# Substitutions in a minibinder against a winged helix-turn-helix regulator

The target was a winged helix-turn-helix transcriptional regulator from Bacillota, possibly a single domain of the full protein.

Target sequence: MAELLEVLRSLADETRYKLIKLLLQYDYCVSALAKKLNISESAVSQQLKVLRQAGLIKGDKRGYYTHYYVERQLLQQAAQDLEQLAHLAPRSTACPHPNKGSCRCERREKDE

Its site combined a helical patch (S31, A32, K35, K36), strand residues D60 and H67, and tyrosine-rich loops spanning Y26 to C29 and R62 to Y65. The binder, 84 residues long, faced this site with helices 1 and 4.

Starting binder: GKDAYELIHMIDDELYIKMKEKGSKNFEKALIEALSKHFPVDEELKKLVKERNKKMKKLPEEKKEEMYGKTMDLVREYIEKKMQ

This is the structural model for those sequences.
Amino acid sequence: MAELLEVLRSLADETRYKLIKLLLQYDYCVSALAKKLNISESAVSQQLKVLRQAGLIKGDKRGYYTHYYVERQLLQQAAQDLEQLAHLAPRSTACPHPNKGSCRCERREKDE
Amino acid sequence: GKDAYELIHMIDDELYIKMKEKGSKNFEKALIEALSKHFPVDEELKKLVKERNKKMKKLPEEKKEEMYGKTMDLVREYIEKKMQ
Repeated sequence: MAELLEVLRSLADETRYKLIKLLLQYDYCVSALAKKLNISESAVSQQLKVLRQAGLIKGDKRGYYTHYYVERQLLQQAAQDLEQLAHLAPRSTACPHPNKGSCRCERREKDE
Repeated sequence: GKDAYELIHMIDDELYIKMKEKGSKNFEKALIEALSKHFPVDEELKKLVKERNKKMKKLPEEKKEEMYGKTMDLVREYIEKKMQ
């Protein structure tokens, strides 16, 4: 499984994001993607390589055309990882100083 | 509805392996039959397929795959134009 950062890095480009959106709708070949984005097939192939190296897409050659499809489970895992990141608990404002006994680490957080 | 790229990919999935296994003798008929399942086939499209098949038959085997690809691209362009 690719790390979250590899997935995010692969998506952090306007063209690659558009490619993922198209490939989530249908497993297009390079020529179709190039037409839909109005860029060269070489440019598409270069960007697909980045997505494939991150594990986010794979190629499937069922006939003459190679079709690309999105590993949806990897995308879903990245979304879950981002969700968990957004919910990291704040550190307590515990007092690390050792007036043991009388200085309990105060909960300094306001009630929200 | 499916767009022209989706249609040609479906036809390619159905046809390419069969053509490689059975040879190009039946290509014109097989392509017209596959097209007719998904798209109205007029006389202009039949003529295009017939002309491309004649060119394919004259080629050495090593060049037939490229000619197949070019033929499928031309058919896709025709379909796309008609679907505008």

All structures and binding outcomes described here were computed, not measured. Each step was built on and compared with the baseline, the best design up to that point. Residues below belong to the binder unless assigned to the target.

1. D to I at position 13, G to K at 69 and R to M at 76 left predicted binding about the same. I13 packed against target R62 in place of a salt bridge, while M76 removed a positive charge near target K35. Gains and losses may have cancelled, and the starting design remained the baseline.

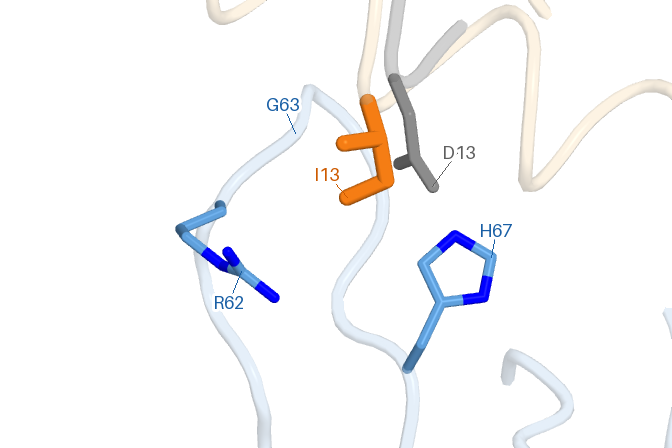
D to I at position 13 beside target R62, G63 and H67, with the old side chain gray, the new one orange and target residues blue. Throughout, dashed lines are the polar contacts of just the one model drawn; some don't hold up in repeat predictions, and the text doesn't count them.

2. With R to E at position 52, E to K at 66 and G to K at 69, the design was predicted to bind worse. Of the original residues, only G69 even grazed the target, at Y64 and Y65. The variant could not be placed reliably, so contacts did not explain the loss.

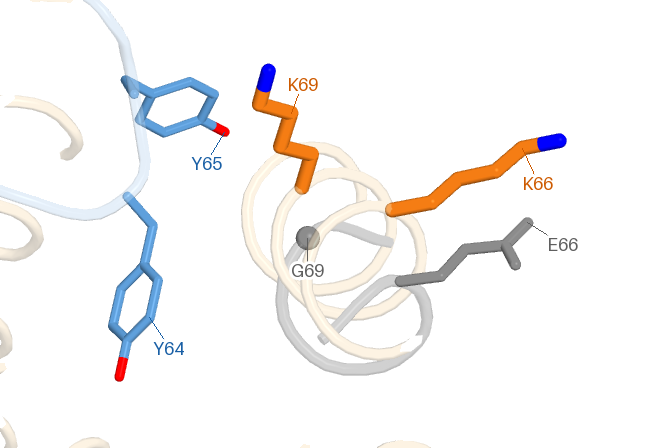
G to K at position 69 and E to K at 66, with target Y64 and Y65.

3. D to W at position 3, I to V at 8 and M to V at 72 came out far behind in the prediction. D3 had formed a salt bridge with target K36, and M72 had rested against target Y65. No dependable complex emerged, but tryptophan lacks the charge and valine may have lacked the reach.

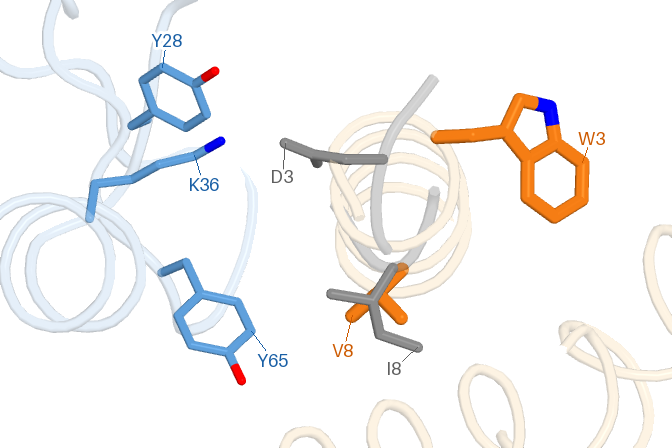
D to W at position 3 and I to V at 8, with target Y28, K36 and Y65.

4. H to S at position 9, P to G at 40 and G to A at 69 were computed to be strongly unfavorable. H9 had nestled among target Y28, C29, Y65 and H67, a space that serine was probably too small to fill. The variant's placement was uncertain, and the other substitutions may have contributed.

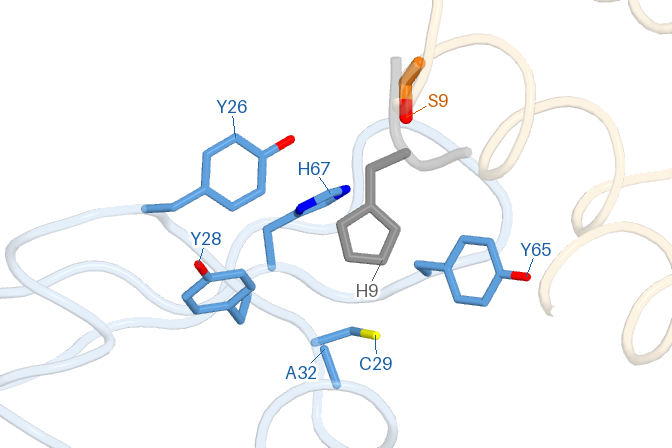
H to S at position 9, overlaid on the baseline pose, among target Y28, C29, Y65 and H67.

5. For Y to I at position 5, E to K at 6 and E to T at 65, the predicted effect was sharply negative. Y5 had lain against target A32 and K35, E6 had hydrogen-bonded to target Y28, and E65 had touched target Y64. Disturbing both helices at once may explain why no clear binding mode was found.

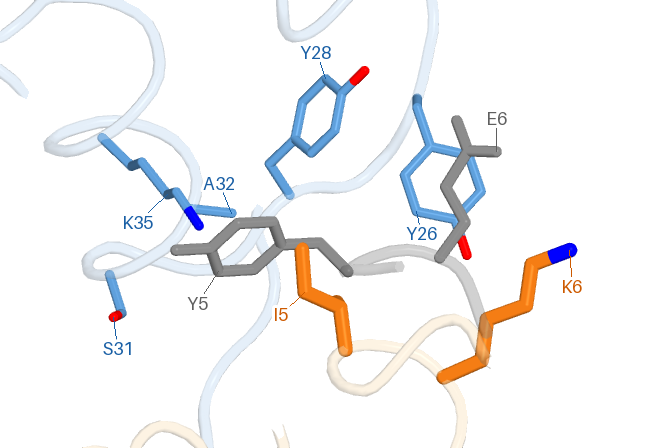
Y to I at position 5 and E to K at 6, with target Y26, Y28, A32 and K35.

6. D to E at position 3, Y to R at 16 and G to P at 69 were expected to hurt greatly. Y16 had covered target G63 and Y64. Arginine there might have been repelled by target R62, and proline might have distorted helix 4, but the modelled complex was too uncertain to tell.

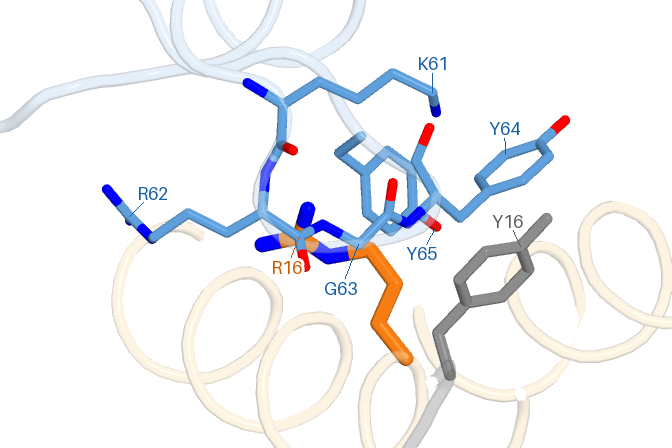
Y to R at position 16, overlaid on the baseline pose, beside target K61 to Y65.

7. A variant with D to W at position 3, E to Y at 65 and D to M at 73 was predicted to bind far worse, and had no settled orientation. Its new side chains could not reproduce the salt bridge from D3 to target K36 or the hydrogen bond from D73 to target Y65, a plausible source of the loss.

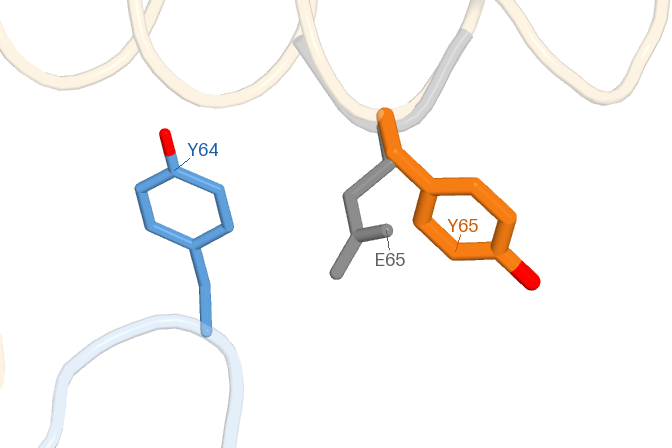
E to Y at position 65, overlaid on the baseline pose, beside target Y64.

8. Y to D at position 5, E to M at 6 and D to Y at 13 fell far behind in the prediction. They removed the ring against target A32 and K35 and the carboxylates that had engaged target Y28 and R62. Helix 1 probably lost much of its hold, although no new contacts could be assigned.

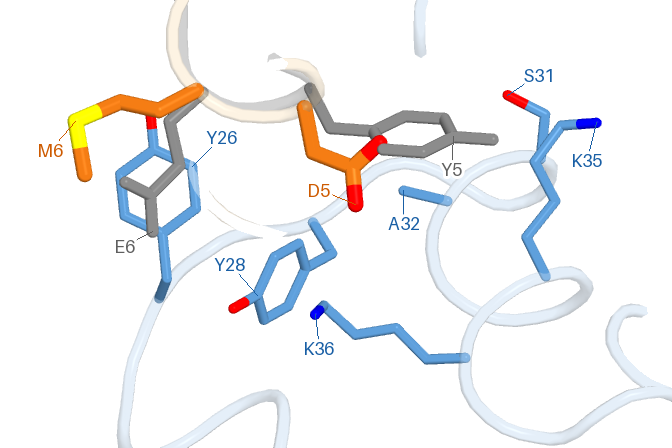
Y to D at position 5 and E to M at 6, with target Y26, Y28, A32 and K35.

9. H to M at position 9, D to N at 12 and Y to F at 16 were computed to be unfavorable. All lay on the binding face of helix 1, where D12 had hydrogen-bonded to the backbone of target Y64 and Y65. Neutral asparagine may have held that loop less well, but there was no trustworthy structure to check.

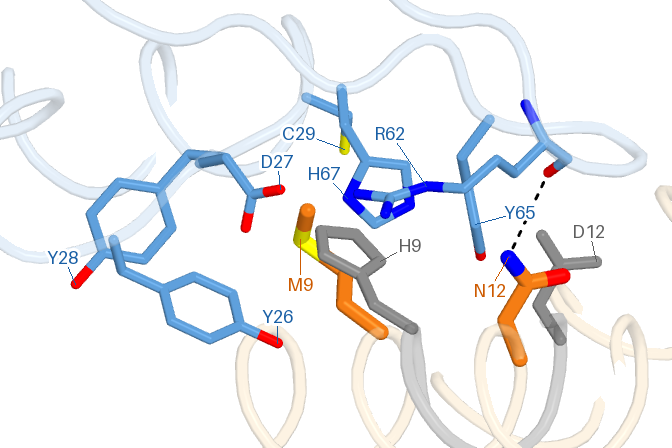
H to M at position 9 and D to N at 12, with target Y28, C29, Y65 and H67.

10. The predicted effect of E to V at position 6, D to E at 12 and Y to E at 68 was strongly negative, with the docking unresolved. Valine could not keep the side-chain hydrogen bond to target Y28. The longer E12 may have fitted the target backbone poorly, and E68 gave up a ring against target Y64.

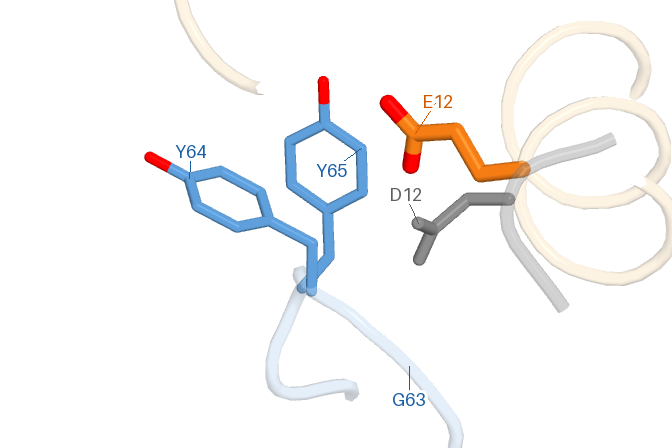
D to E at position 12, overlaid on the baseline pose, with target G63, Y64 and Y65.

11. D to I at position 13, Y to K at 68 and R to M at 76 came out far ahead in the prediction, and this design became the baseline. I13 lay against target R62, and K68 kept contact with target Y64. M76 settled onto target S31 and Y65, replacing an arginine probably repelled by target K35. Elsewhere, I8 met target Y65, and H9 exchanged some packing for a hydrogen bond to target Y26. Step 1 had also carried I13 and M76, so the difference pointed to introducing K68, keeping G69, or both.

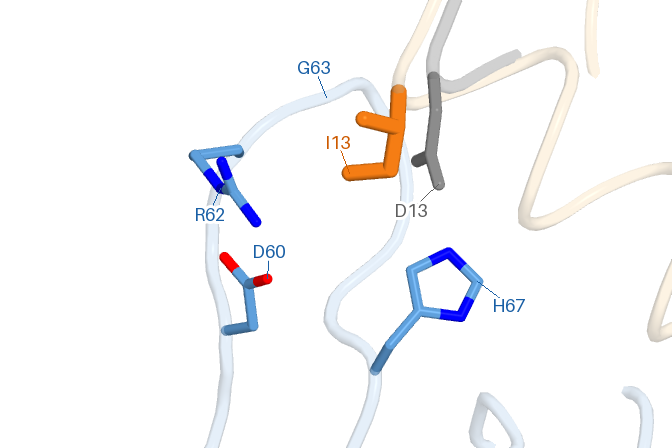
D to I at position 13, with target D60, R62, G63 and H67.

12. M to R at position 10, H to Y at 38 and K to R at 64 were computed to be roughly neutral and were not kept. Position 10 only brushed target Y26 with either side chain, and the others made no lasting contact.

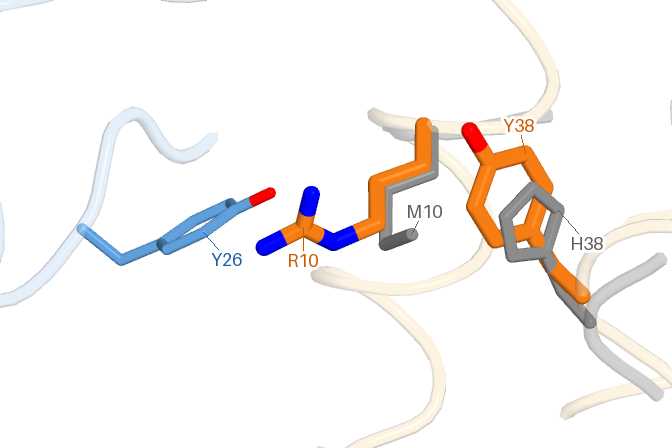
M to R at position 10 and H to Y at 38, with target Y26.

13. D to N at position 12, F to Y at 27 and E to Y at 65 were expected to hurt severely, and gave no reliable complex. In the baseline, D12 had hydrogen-bonded to target H67 as well as the loop backbone, while F27 and E65 had engaged target Y64. Every replacement of D12 had accompanied a loss, suggesting that both its charge and its length mattered, although it was never changed alone.

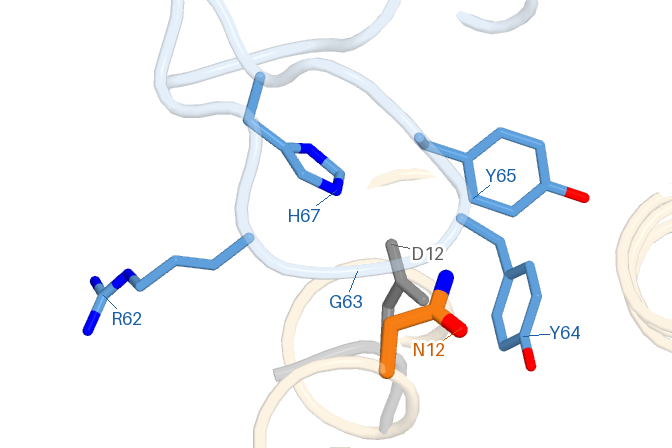
D to N at position 12, overlaid on the baseline pose, with target R62 to Y65 and H67.

14. With K to P at position 2, I to E at 17 and K to R at 64, the design was predicted to bind better and became the baseline. I17 had made no stable contact, whereas E17 formed a salt bridge with target R62, which again had an acidic partner while I13 stayed against it. This was the likeliest explanation, though P2 and R64, both off the interface, could have helped indirectly.

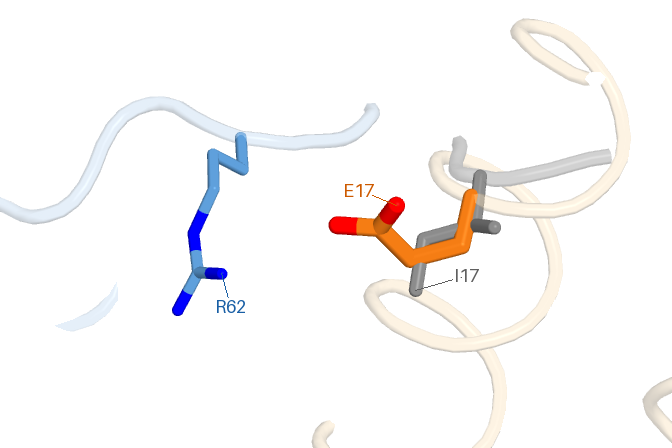
I to E at position 17, with target R62.

15. I to N at position 13, K to R at 68 and M to R at 76 were computed to be highly unfavorable. N13 traded packing for a hydrogen bond to target R62, and R68 still touched target Y64. R76 lost target S31 and only skimmed target Y65, while H9 lost its hydrogen bond to target Y26. The new polar contact apparently could not make up for these losses.

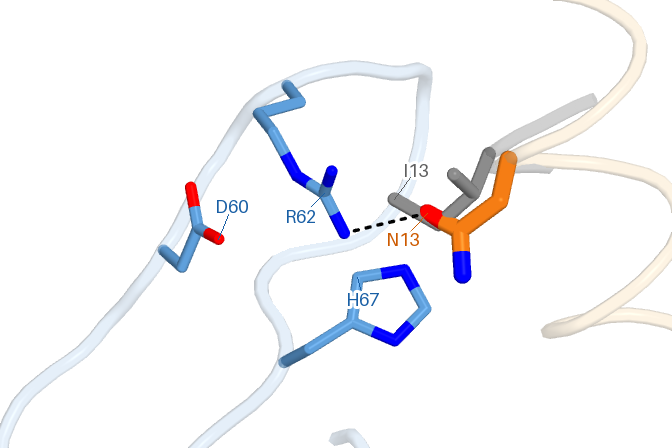
I to N at position 13, with target D60, R62 and H67.

16. I to R at position 13, M to F at 67 and K to R at 68 came out behind in the prediction. R13 gained salt bridges to target D27 and D60 but sat near the like charge of target R62, and I8 lost its packing against target Y65. Repulsion may have offset the new pairings, although R68, still against target Y64, could also have contributed.

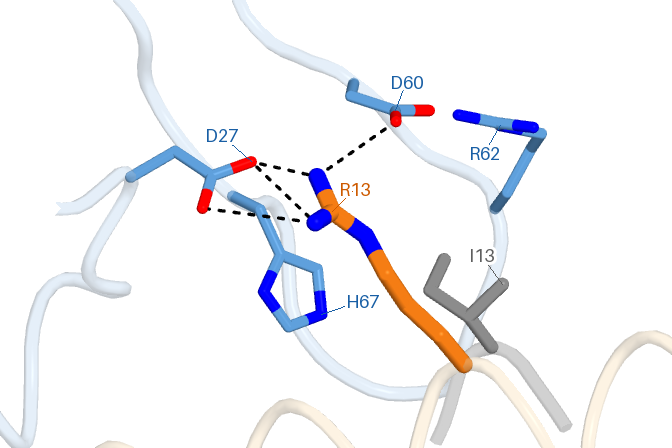
I to R at position 13, with target D27, D60, R62 and H67.

17. M to F at position 72, D to E at 73 and M to R at 76 had a negative predicted effect. F72 still lay against target Y64 and Y65, but positions 72 and 73 lost their hydrogen bonds to the latter. R76 bonded to that tyrosine while leaving target S31. The E65 hydrogen bond and K68 packing with target Y64 also disappeared, suggesting that helix 4 had shifted.

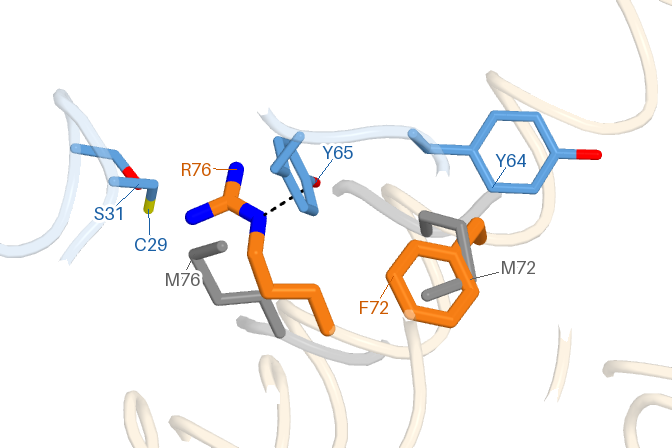
M to F at position 72 and M to R at 76, with target C29, S31, Y64 and Y65.

The best design came from step 14 and carried P2, I13, E17, R64, K68 and M76. It was predicted to bind far better than the start, with a confidently modelled interface.

Final binder: GPDAYELIHMIDIELYEKMKEKGSKNFEKALIEALSKHFPVDEELKKLVKERNKKMKKLPEEKREEMKGKTMDLVMEYIEKKMQ

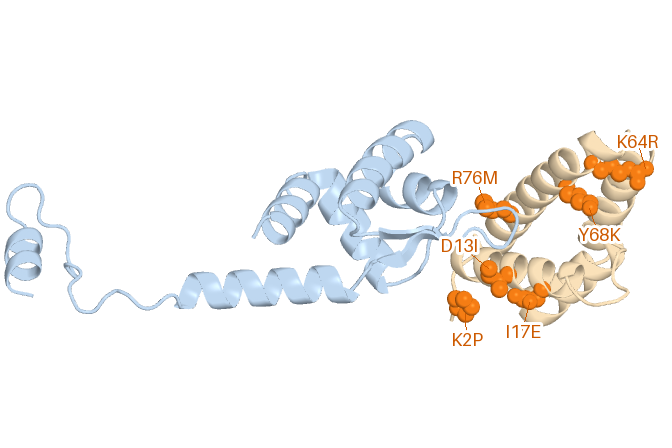
The final complex, with the target pale blue, the binder pale orange and side chains that differ from the start as orange spheres.

The predictions favored a binder that enclosed the target loop from R62 to Y65, although grouped substitutions left each residue's share uncertain. On helix 1, this meant a short acid at position 12 for the loop backbone, with a nonpolar side chain at 13 and an acid at 17 for target R62. On helix 4, it meant E65 and K68 against target Y64, and flexible methionines at 72 and 76 with the hydrogen-bonding D73 around target Y65. Across the rest of the site, the favored design kept an acid at 3 for target K36, an aromatic ring at 5 over target A32 and K35, and hydrogen bonds from E6 and H9 to target Y28 and Y26.

The predictions disfavored combinations that replaced D12, stripped out those early helix 1 contacts or returned arginine to position 76. No variant that replaced G69 came out ahead, and extra polar contacts at position 13 did not bring better predicted binding.